A lone tyrosine stood out among the leucines and other side chains of a largely helical binding site on a SWIM-type domain-containing protein from mosquitoes (Culicidae). The binder designed against this target was a nanobody of 116 residues. All structures and outcomes described here were computed, and none came from an assay.

Target sequence: LESLFGRALLERAIALVYGKQPIVLYQTPDGSASLAEVPGSKFATVYKVLPTINFCACESFRGWVLQQKRQPTCKHVLATKLALVLNRIQIESIPEDKLIVLKKQLVEDSLKRRVSSGH

Starting nanobody: EVQLVESGGGQVETGGSLRLSCQASGSISEIILTAWFRQRPGKEREFVATIIPEIDFITYGSSVKGRFTISRDNAKSTVYLQMNSLKPEDTAVYYCYAMTMDSRSWGQGTQVTVSS

Predicted starting complex, target first:
């Protein structure tokens, strides 16, 4: 039986789980809120993921998942979920105020604000 | 929806072997990953082994690698855990687990007891 996700998506997600840079889950000390950062292929890029609500700020998620509804998630969300099950995730406890900053950055990334910076 | 039924638990002496089975039913085409977890007395549930058959991916927890083998049958409905060279610290309730995108399914667990 073939899965809903297809071979290519699963292979890409597993590659992220075992990549050179770890997937990092930031969570509050009581565990009530969390956000993951998944390394991108370009230097110093990360994709912010809310795994509990199936959300990612990447273009694949916006285009293929939200707009076109052609796949149930992106490789970043899938990789985060796999990394949690496989115990290959770096967990960092951070204060609530720092987690809020990360969530604000996620919102800004997902909106893809087009700010003219003619300065 | 996925239902999981474990079998094969029991009591065995140190150095012995057991094979656990996990039979899945229901929406088995939605399964991304099948895994075994265990809960040792007084401890939290911990990862043992996993299989993602669509990409031939298998991995193990460090405490069982080399001693345990996860596999599946050709019909893809049953996943096995072969446990060799068992130690008293392997005593636990072993749980089968299946992950879909939207849900997590657990079996009811099967007791494994390894006596000195």
């Amino acid at each position: 039986l073939e899965s809903l996700f297809g071979r290519a998506l699963l292979e890409r997600a597993i590659a992220l789980v075992y990549g050179k840079q770890p997937i990092v889950l930031y969570q509050t000390p009581d565990g009530s809120a969390s956000l993951a950062e998944v390394p991108g292929s370009k230097f110093a890029t990360v994709y912010k993921v809310l795994p509990t609500i199936n959300f990612c700020a990447c273009e694949s998620f916006r285009g293929w998942v939200l707009q076109q509804k052609r796949q149930p998630t992106c490789k970043h969300v899938l990789a985060t979920k796999l990394a949690l099950v496989l115990n290959r995730i770096q967990i960092e406890s951070i204060p609530e105020d720092k987690l809020i900053v990360l969530k604000k950055q996620l919102v800004e990334d997902s909106l893809k604000r087009r700010v003219s910076s003619g300065h | 929806e996925v239902q999981l039924v474990e079998s094969g638990g029991g009591q065995v002496e140190t150095g012995g072997s057991l094979r656990l089975s996990c039979q899945a039913s229901g929406s088995i085409s939605e399964i991304i990953l099948t895994a075994w977890f265990r809960q040792r007395p007084g401890k939290e549930r911990e990862f043992v082994a996993t299989i993602i058959p669509e990409i031939d991916f298998i991995t193990y927890g460090s405490s069982v690698k080399g001693r345990f083998t996860i596999s599946r049958d050709n019909a893809k409905s049953t996943v096995y855990l072969q446990m060799n060279s068992l130690k008293p610290e392997d005593t636990a309730v072993y749980y089968c687990y299946a992950m879909t995108m939207d849900s997590r399914s657990w079996g009811q667990g099967t007791q494994v007891t390894v006596s000195s």

Numbering ran sequentially along each chain, without an antibody numbering scheme. Each variant was built on the best design so far, called the current lead.

## Variant 1: position 57

The first replacement was phenylalanine 57 to proline in CDR2, where the ring had rested on target Ile14, Tyr18 and Leu86. Carrying proline, the binder was predicted to interact far more weakly than the starting design. No reliable pose emerged. Proline probably removed a broad hydrophobic contact and may also have distorted the backbone.

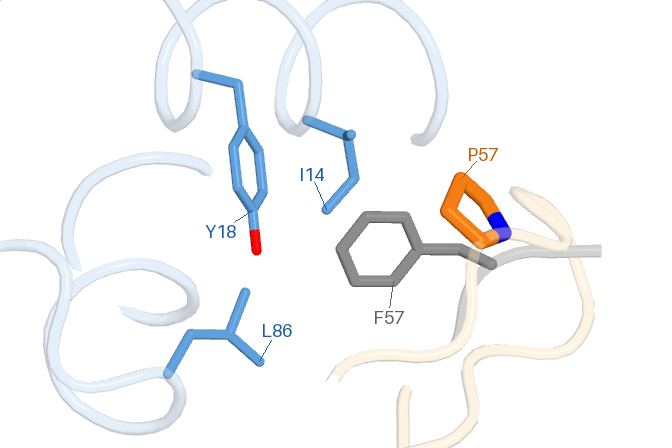
Phenylalanine 57 to proline, laid onto the earlier pose, with the old side chain gray, the new one orange, and target Ile14, Tyr18 and Leu86 blue. Here and below, any dashes link polar atoms that lie close in one sampled model; the text counts only contacts that most of the models share.

## Variant 2: position 50

Threonine 50 to methionine changed a CDR2 residue that lay against target Leu86. With methionine in place, the binder appeared in the model to match the current lead, which was retained. Met50 still met target Leu86, suggesting that a flexible chain could fit without adding much. Elsewhere, binder Glu54 gained a hydrogen bond to target Ser3, while contacts with target Leu78 and Leu82 were lost.

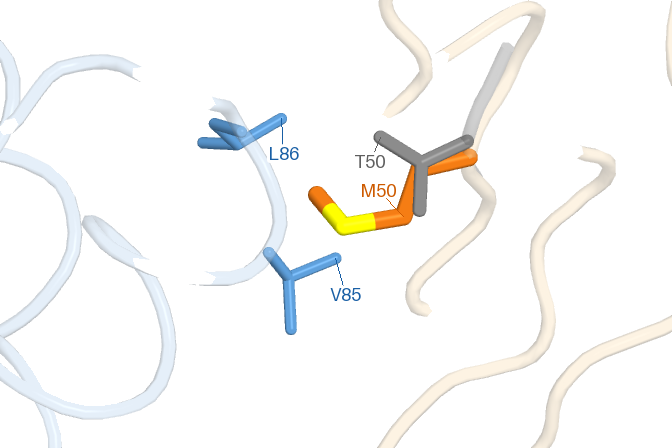
Threonine 50 to methionine beside target Val85 and Leu86.

## Variant 3: positions 29, 30, 33 and 97

This variant combined serine 29 to tyrosine, glutamate 30 to leucine and leucine 33 to asparagine in CDR1 with tyrosine 97 to lysine in CDR3. Ser29 had grazed target Leu1 and Leu4, Glu30 had touched target Leu4, and the other two had covered target Val85. Per the model, the set probably lowered affinity greatly, and the binder could not be placed with confidence. Polar groups beside a hydrophobic valine were a plausible cause, but no replacement was isolated.

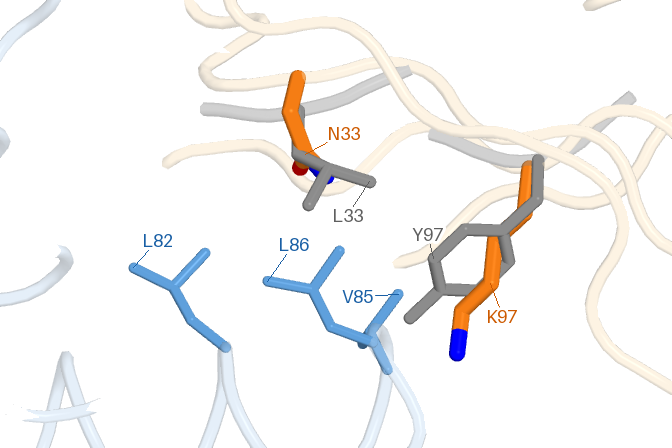
Leucine 33 to asparagine and tyrosine 97 to lysine, laid onto the earlier pose near target Leu82, Val85 and Leu86.

## Variant 4: position 101

Methionine 101 to phenylalanine altered a CDR3 residue seated among target Phe5, Asn54, Thr73 and Lys81. The computed consequence for complex formation was a gain, and the variant became the current lead. Phe101 kept those neighbours and also reached target Val77, so the rigid ring probably filled this recess more fully. Elsewhere, binder Glu54 gained a hydrogen bond to target Ser3, and binder Ile32 left target Leu78.

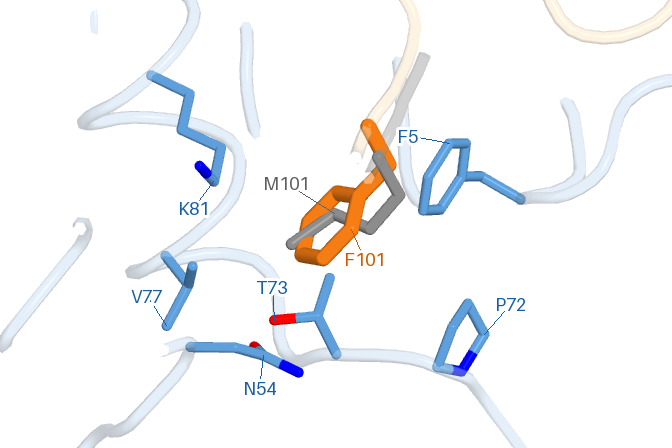
Methionine 101 to phenylalanine among target Phe5, Asn54, Thr73, Val77 and Lys81.

## Variant 5: position 55

Isoleucine 55 to tryptophan changed a CDR2 side chain lying along a target helix at Arg7, Leu10, Glu11 and Ile14. Versus the current lead, this variant was predicted to be much the weaker binder. It gave no dependable pose, perhaps because the indole was too large to sit so close to the helix.

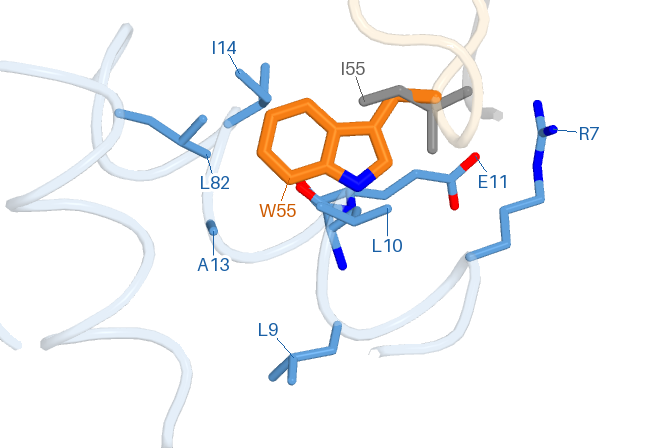
Isoleucine 55 to tryptophan, laid onto the earlier pose beside target Arg7, Leu10, Glu11 and Ile14.

## Variant 6: positions 54 and 97

Glutamate 54 to leucine in CDR2 came with tyrosine 97 to leucine in CDR3. Glu54 had hydrogen bonded to target Ser3 and Arg7 and touched target Leu10, while Tyr97 had rested on target Val85. Against the current lead, the pair was predicted to make a better binder, and both were carried forward.

Leu54 lay against target Glu2, Arg7 and Leu10 and kept its backbone hydrogen bond to that arginine. Leu97 still covered target Val85, binder Leu33 shifted to target Leu86, and binder Ile32 and Ile52 picked up target Leu10. Nonpolar packing around that leucine may have outweighed the lost side-chain hydrogen bonds, although neither replacement was tested alone.

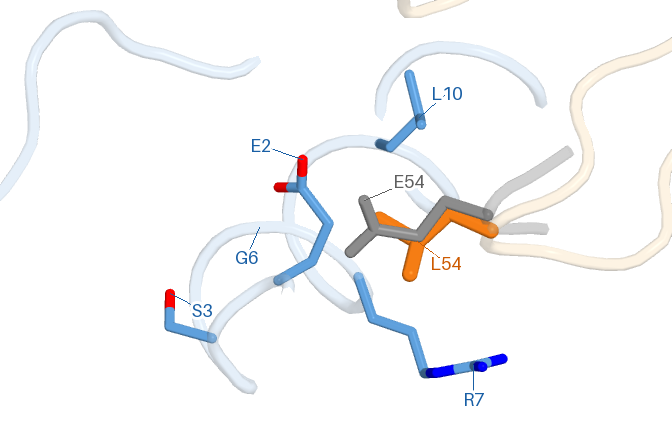
Glutamate 54 to leucine beside target Glu2, Ser3, Arg7 and Leu10.

## Variant 7: position 53

Proline 53 to phenylalanine changed a CDR2 residue with no consistent target contact. Carrying it, the binder formed a weaker predicted interaction than the current lead. The ring found no steady partner either, and binder Leu33 replaced binder Leu97 against target Val85. The contacts explained little, though proline may have helped shape the loop.

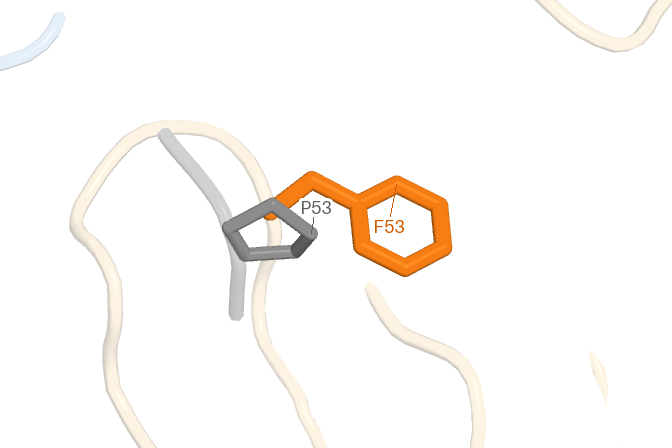
Proline 53 to phenylalanine, with no target residue near enough to draw.

## Variant 8: positions 53 and 55

Proline 53 to phenylalanine was next paired with isoleucine 55 to threonine. Only the isoleucine had engaged the target, at Arg7, Leu10, Glu11 and Ile14. With both replacements in place, the modelled binder appeared to underperform the current lead. Phe53 merely brushed target Leu10, and the smaller Thr55 retained only target Leu10 and Ile14. Since phenylalanine had already been unfavorable alone, the threonine could not be blamed separately.

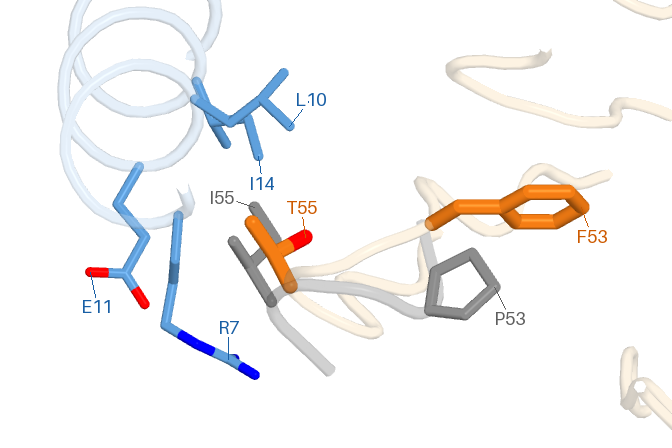
Isoleucine 55 to threonine and proline 53 to phenylalanine near target Arg7, Leu10, Glu11 and Ile14.

## Variant 9: position 34

Threonine 34 to isoleucine altered a CDR1 residue that made no lasting contact with the target. Per the model, it probably did not alter affinity, and it was not kept. Ile34 also stayed out of the interface. Other binder residues lost contact with target Leu10, gained it with target Leu86 and traded places at target Val85, apparently with no net effect.

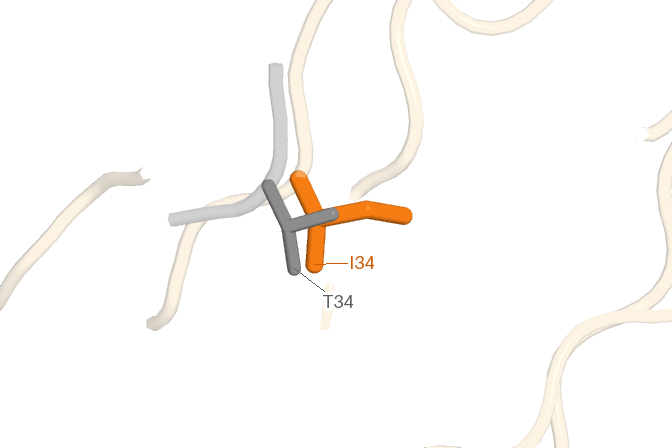
Threonine 34 to isoleucine, with no target residue within drawing range.

## Variant 10: positions 54 and 59

Leucine 54 to asparagine was combined with threonine 59 to tyrosine, both in CDR2. Leu54 had touched target Glu2, Arg7 and Leu10, and Thr59 had met target Tyr18. The predicted result for complex formation was a loss relative to the current lead. Binder Asn54 kept only the backbone hydrogen bond to target Arg7, while Tyr59 stayed on target Tyr18 and framework Phe37 reached target Asn87. Lost packing at binder position 54 seemed the likelier cause, though the tyrosine may have contributed.

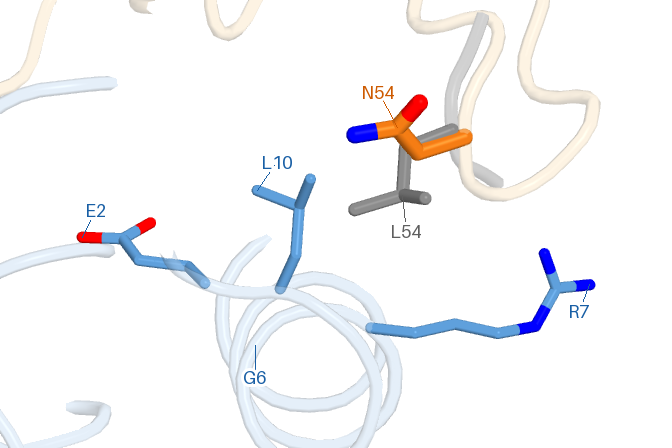
Leucine 54 to asparagine beside target Glu2, Gly6, Arg7 and Leu10.

## Variant 11: positions 30 and 34

Glutamate 30 to aspartate accompanied threonine 34 to isoleucine, at CDR1 positions that had no steady target partner in the current lead. Versus that design, the variant was predicted to be about an equally good binder, and it was not adopted. Asp30 only skimmed target Leu4, Ile34 remained clear, and the surrounding contacts shifted as in variant 9. Both positions seemed too peripheral for these modest changes to matter.

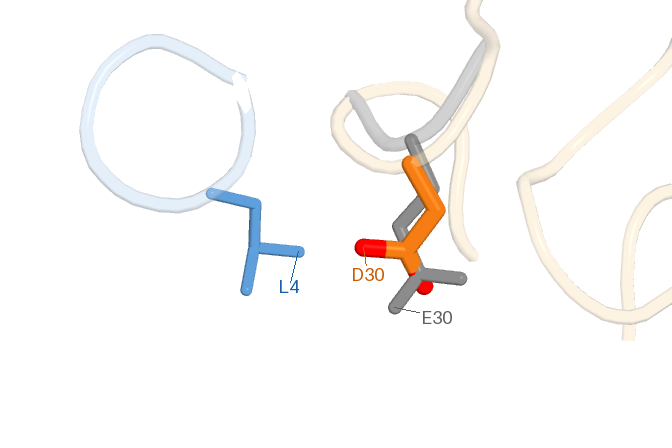
Glutamate 30 to aspartate near target Leu4.

## Variant 12: positions 54 and 101

Leucine 54 to phenylalanine was paired with phenylalanine 101 to methionine. Leu54 had lain against target Glu2, Arg7 and Leu10, and Phe101 against target Asn54, Thr73, Val77 and Lys81. Against the current lead, the pair was predicted to leave a far poorer binder.

Phe54 added target Gly6 to its neighbours, while binder Ile32 lost target Leu10. Met101 touched target Phe5 but gave up target Asn54 and Val77. Poorer filling of that recess would agree with variant 4, although the bulkier Phe54 may have shared the blame.

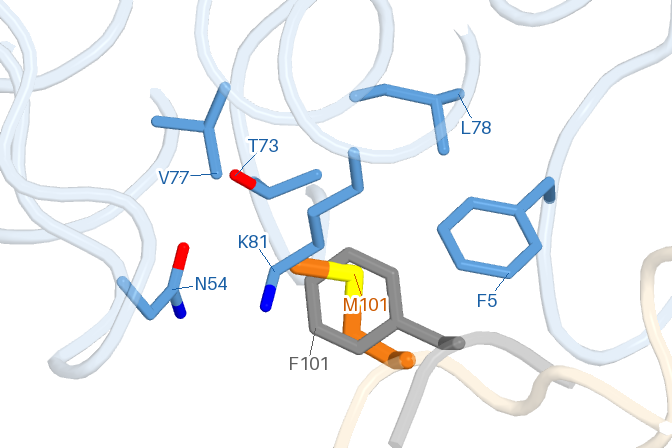
Phenylalanine 101 to methionine among target Phe5, Asn54, Thr73, Val77 and Lys81.

## Variant 13: positions 29, 53, 55 and 104

The replacements were serine 29 to lysine in CDR1, proline 53 to phenylalanine and isoleucine 55 to threonine in CDR2, and arginine 104 to valine in CDR3. Ser29 and Pro53 had lacked steady contacts, Ile55 had lain along target Arg7, Leu10, Glu11 and Ile14, and Arg104 had leaned on target Val85. Carrying all four, the binder formed a stronger predicted interaction than the current lead and took its place.

Lys29 made a backbone-to-backbone hydrogen bond with target Leu1, which binder Leu54 now also touched. Phe53 grazed target Leu1 and Leu10, Thr55 met target Leu10, Glu11 and Ile14, and Val104 scarcely reached target Val85. Because the CDR2 pair had been unfavorable in variant 8, the gain presumably required Lys29, Val104 or both. Engaging the start of the target chain was a plausible reason, though a backbone bond did not establish a need for lysine's charge.

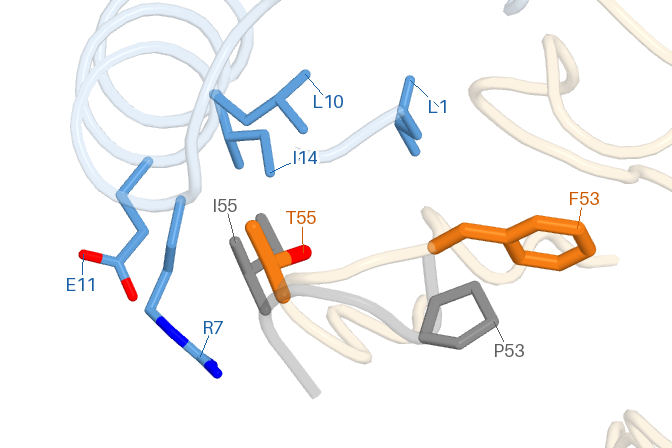
Isoleucine 55 to threonine and proline 53 to phenylalanine near target Leu1, Arg7, Leu10, Glu11 and Ile14.

## Variant 14: position 52

Isoleucine 52 to leucine changed a CDR2 residue resting on target Ile14. With leucine in place, the binder appeared in the model to fall short of the current lead. Leu52 still touched target Ile14, but binder Thr55 no longer did. Moving the side-chain branch may have disturbed the neighbouring fit, even at the same size.

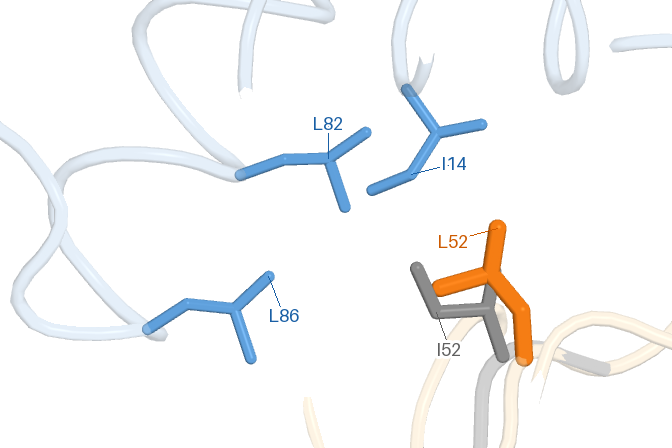
Isoleucine 52 to leucine beside target Ile14, Leu82 and Leu86.

## Variant 15: position 50

Threonine 50 to isoleucine returned to the CDR2 contact with target Leu86. Per the model, this probably lowered affinity sharply, and no credible pose was found. Methionine had been tolerated in an earlier background, so losing the hydroxyl seemed an insufficient explanation. Isoleucine may have put extra bulk near the backbone, where methionine could bend away.

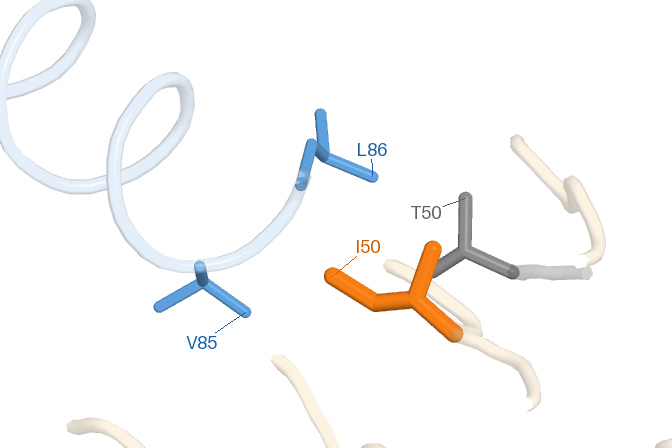
Threonine 50 to isoleucine beside target Val85 and Leu86.

## Variant 16: positions 52 and 57

Isoleucine 52 to leucine was joined by phenylalanine 57 to isoleucine. Both old residues had touched target Ile14, and Phe57 had also met target Tyr18. The computed consequence for complex formation was a large loss, with no trustworthy placement of the binder. Leu52 alone had cost less, which suggested that removing the aromatic ring did further harm.

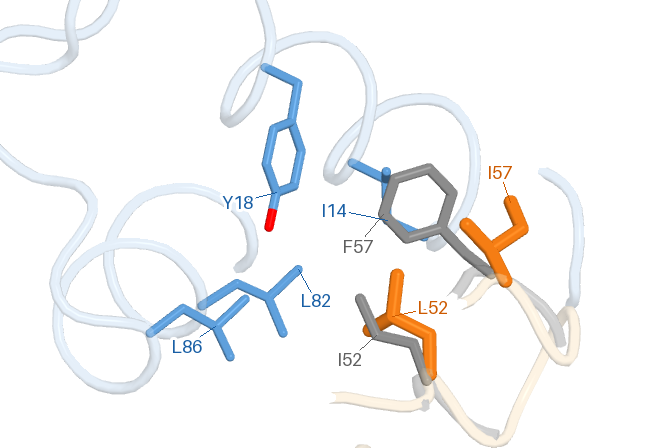
Isoleucine 52 to leucine and phenylalanine 57 to isoleucine, laid onto the earlier pose near target Ile14, Tyr18, Leu82 and Leu86.

## Variant 17: positions 54, 55, 57 and 97

This variant combined leucine 54 to glutamate, threonine 55 to isoleucine, phenylalanine 57 to histidine and leucine 97 to tyrosine. The old CDR2 residues had followed the target from Leu1 past Leu10 and Ile14 to Tyr18, and binder Leu97 had covered target Val85. Versus the current lead, the variant was predicted to be by far the weaker binder, and its pose was unresolved. Three replacements restored starting residues, so the polar His57 was a natural suspect, but undoing variant 6 could also have mattered.

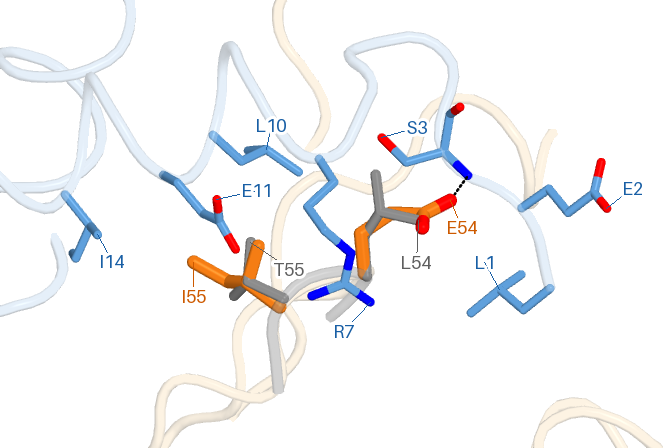
Leucine 54 to glutamate and threonine 55 to isoleucine near target Leu1, Glu2, Arg7, Leu10, Glu11 and Ile14.

## The resulting design and the target's preferences

Variant 13 was the best overall and was predicted to bind far better than the start, with moderate confidence in its interface. It carried Phe101 from variant 4, Leu54 and Leu97 from variant 6, and its own Lys29, Phe53, Thr55 and Val104.

Final nanobody: EVQLVESGGGQVETGGSLRLSCQASGSIKEIILTAWFRQRPGKEREFVATIIFLTDFITYGSSVKGRFTISRDNAKSTVYLQMNSLKPEDTAVYYCLAMTFDSVSWGQGTQVTVSS

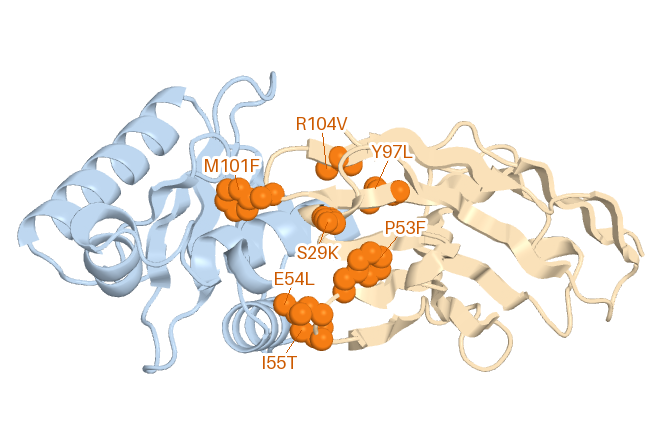
The whole final complex, with the target pale blue, the binder pale orange and the side chains that differ from the start as orange spheres.

The predictions favored closely fitted, mostly hydrophobic side chains. The clearest cases were phenylalanine at binder position 101, among target Phe5, Val77 and Lys81, and at position 57, against target Ile14 and Tyr18. Isoleucine was preferred to leucine at binder position 52. Leucines at binder positions 54 and 97, facing target Leu10 and Val85, were favored as a pair. Binder Leu33, Phe37, Thr50 and Met99 covered the target helix from Lys81 to Leu86, while backbone hydrogen bonds reached target Leu1, Arg7 and Lys81.

On the binder, the predictions favored a compact residue at position 55 and threonine or flexible methionine at position 50, and Phe53 appeared in an improved design only alongside Lys29, Thr55 and Val104. They argued against tryptophan at 55, isoleucine at 50 and the loss of phenylalanine at 57 or 101. Less certainly, because those replacements came in groups, they also disfavored polar side chains in place of the hydrophobic contacts at 33, 54 and 97.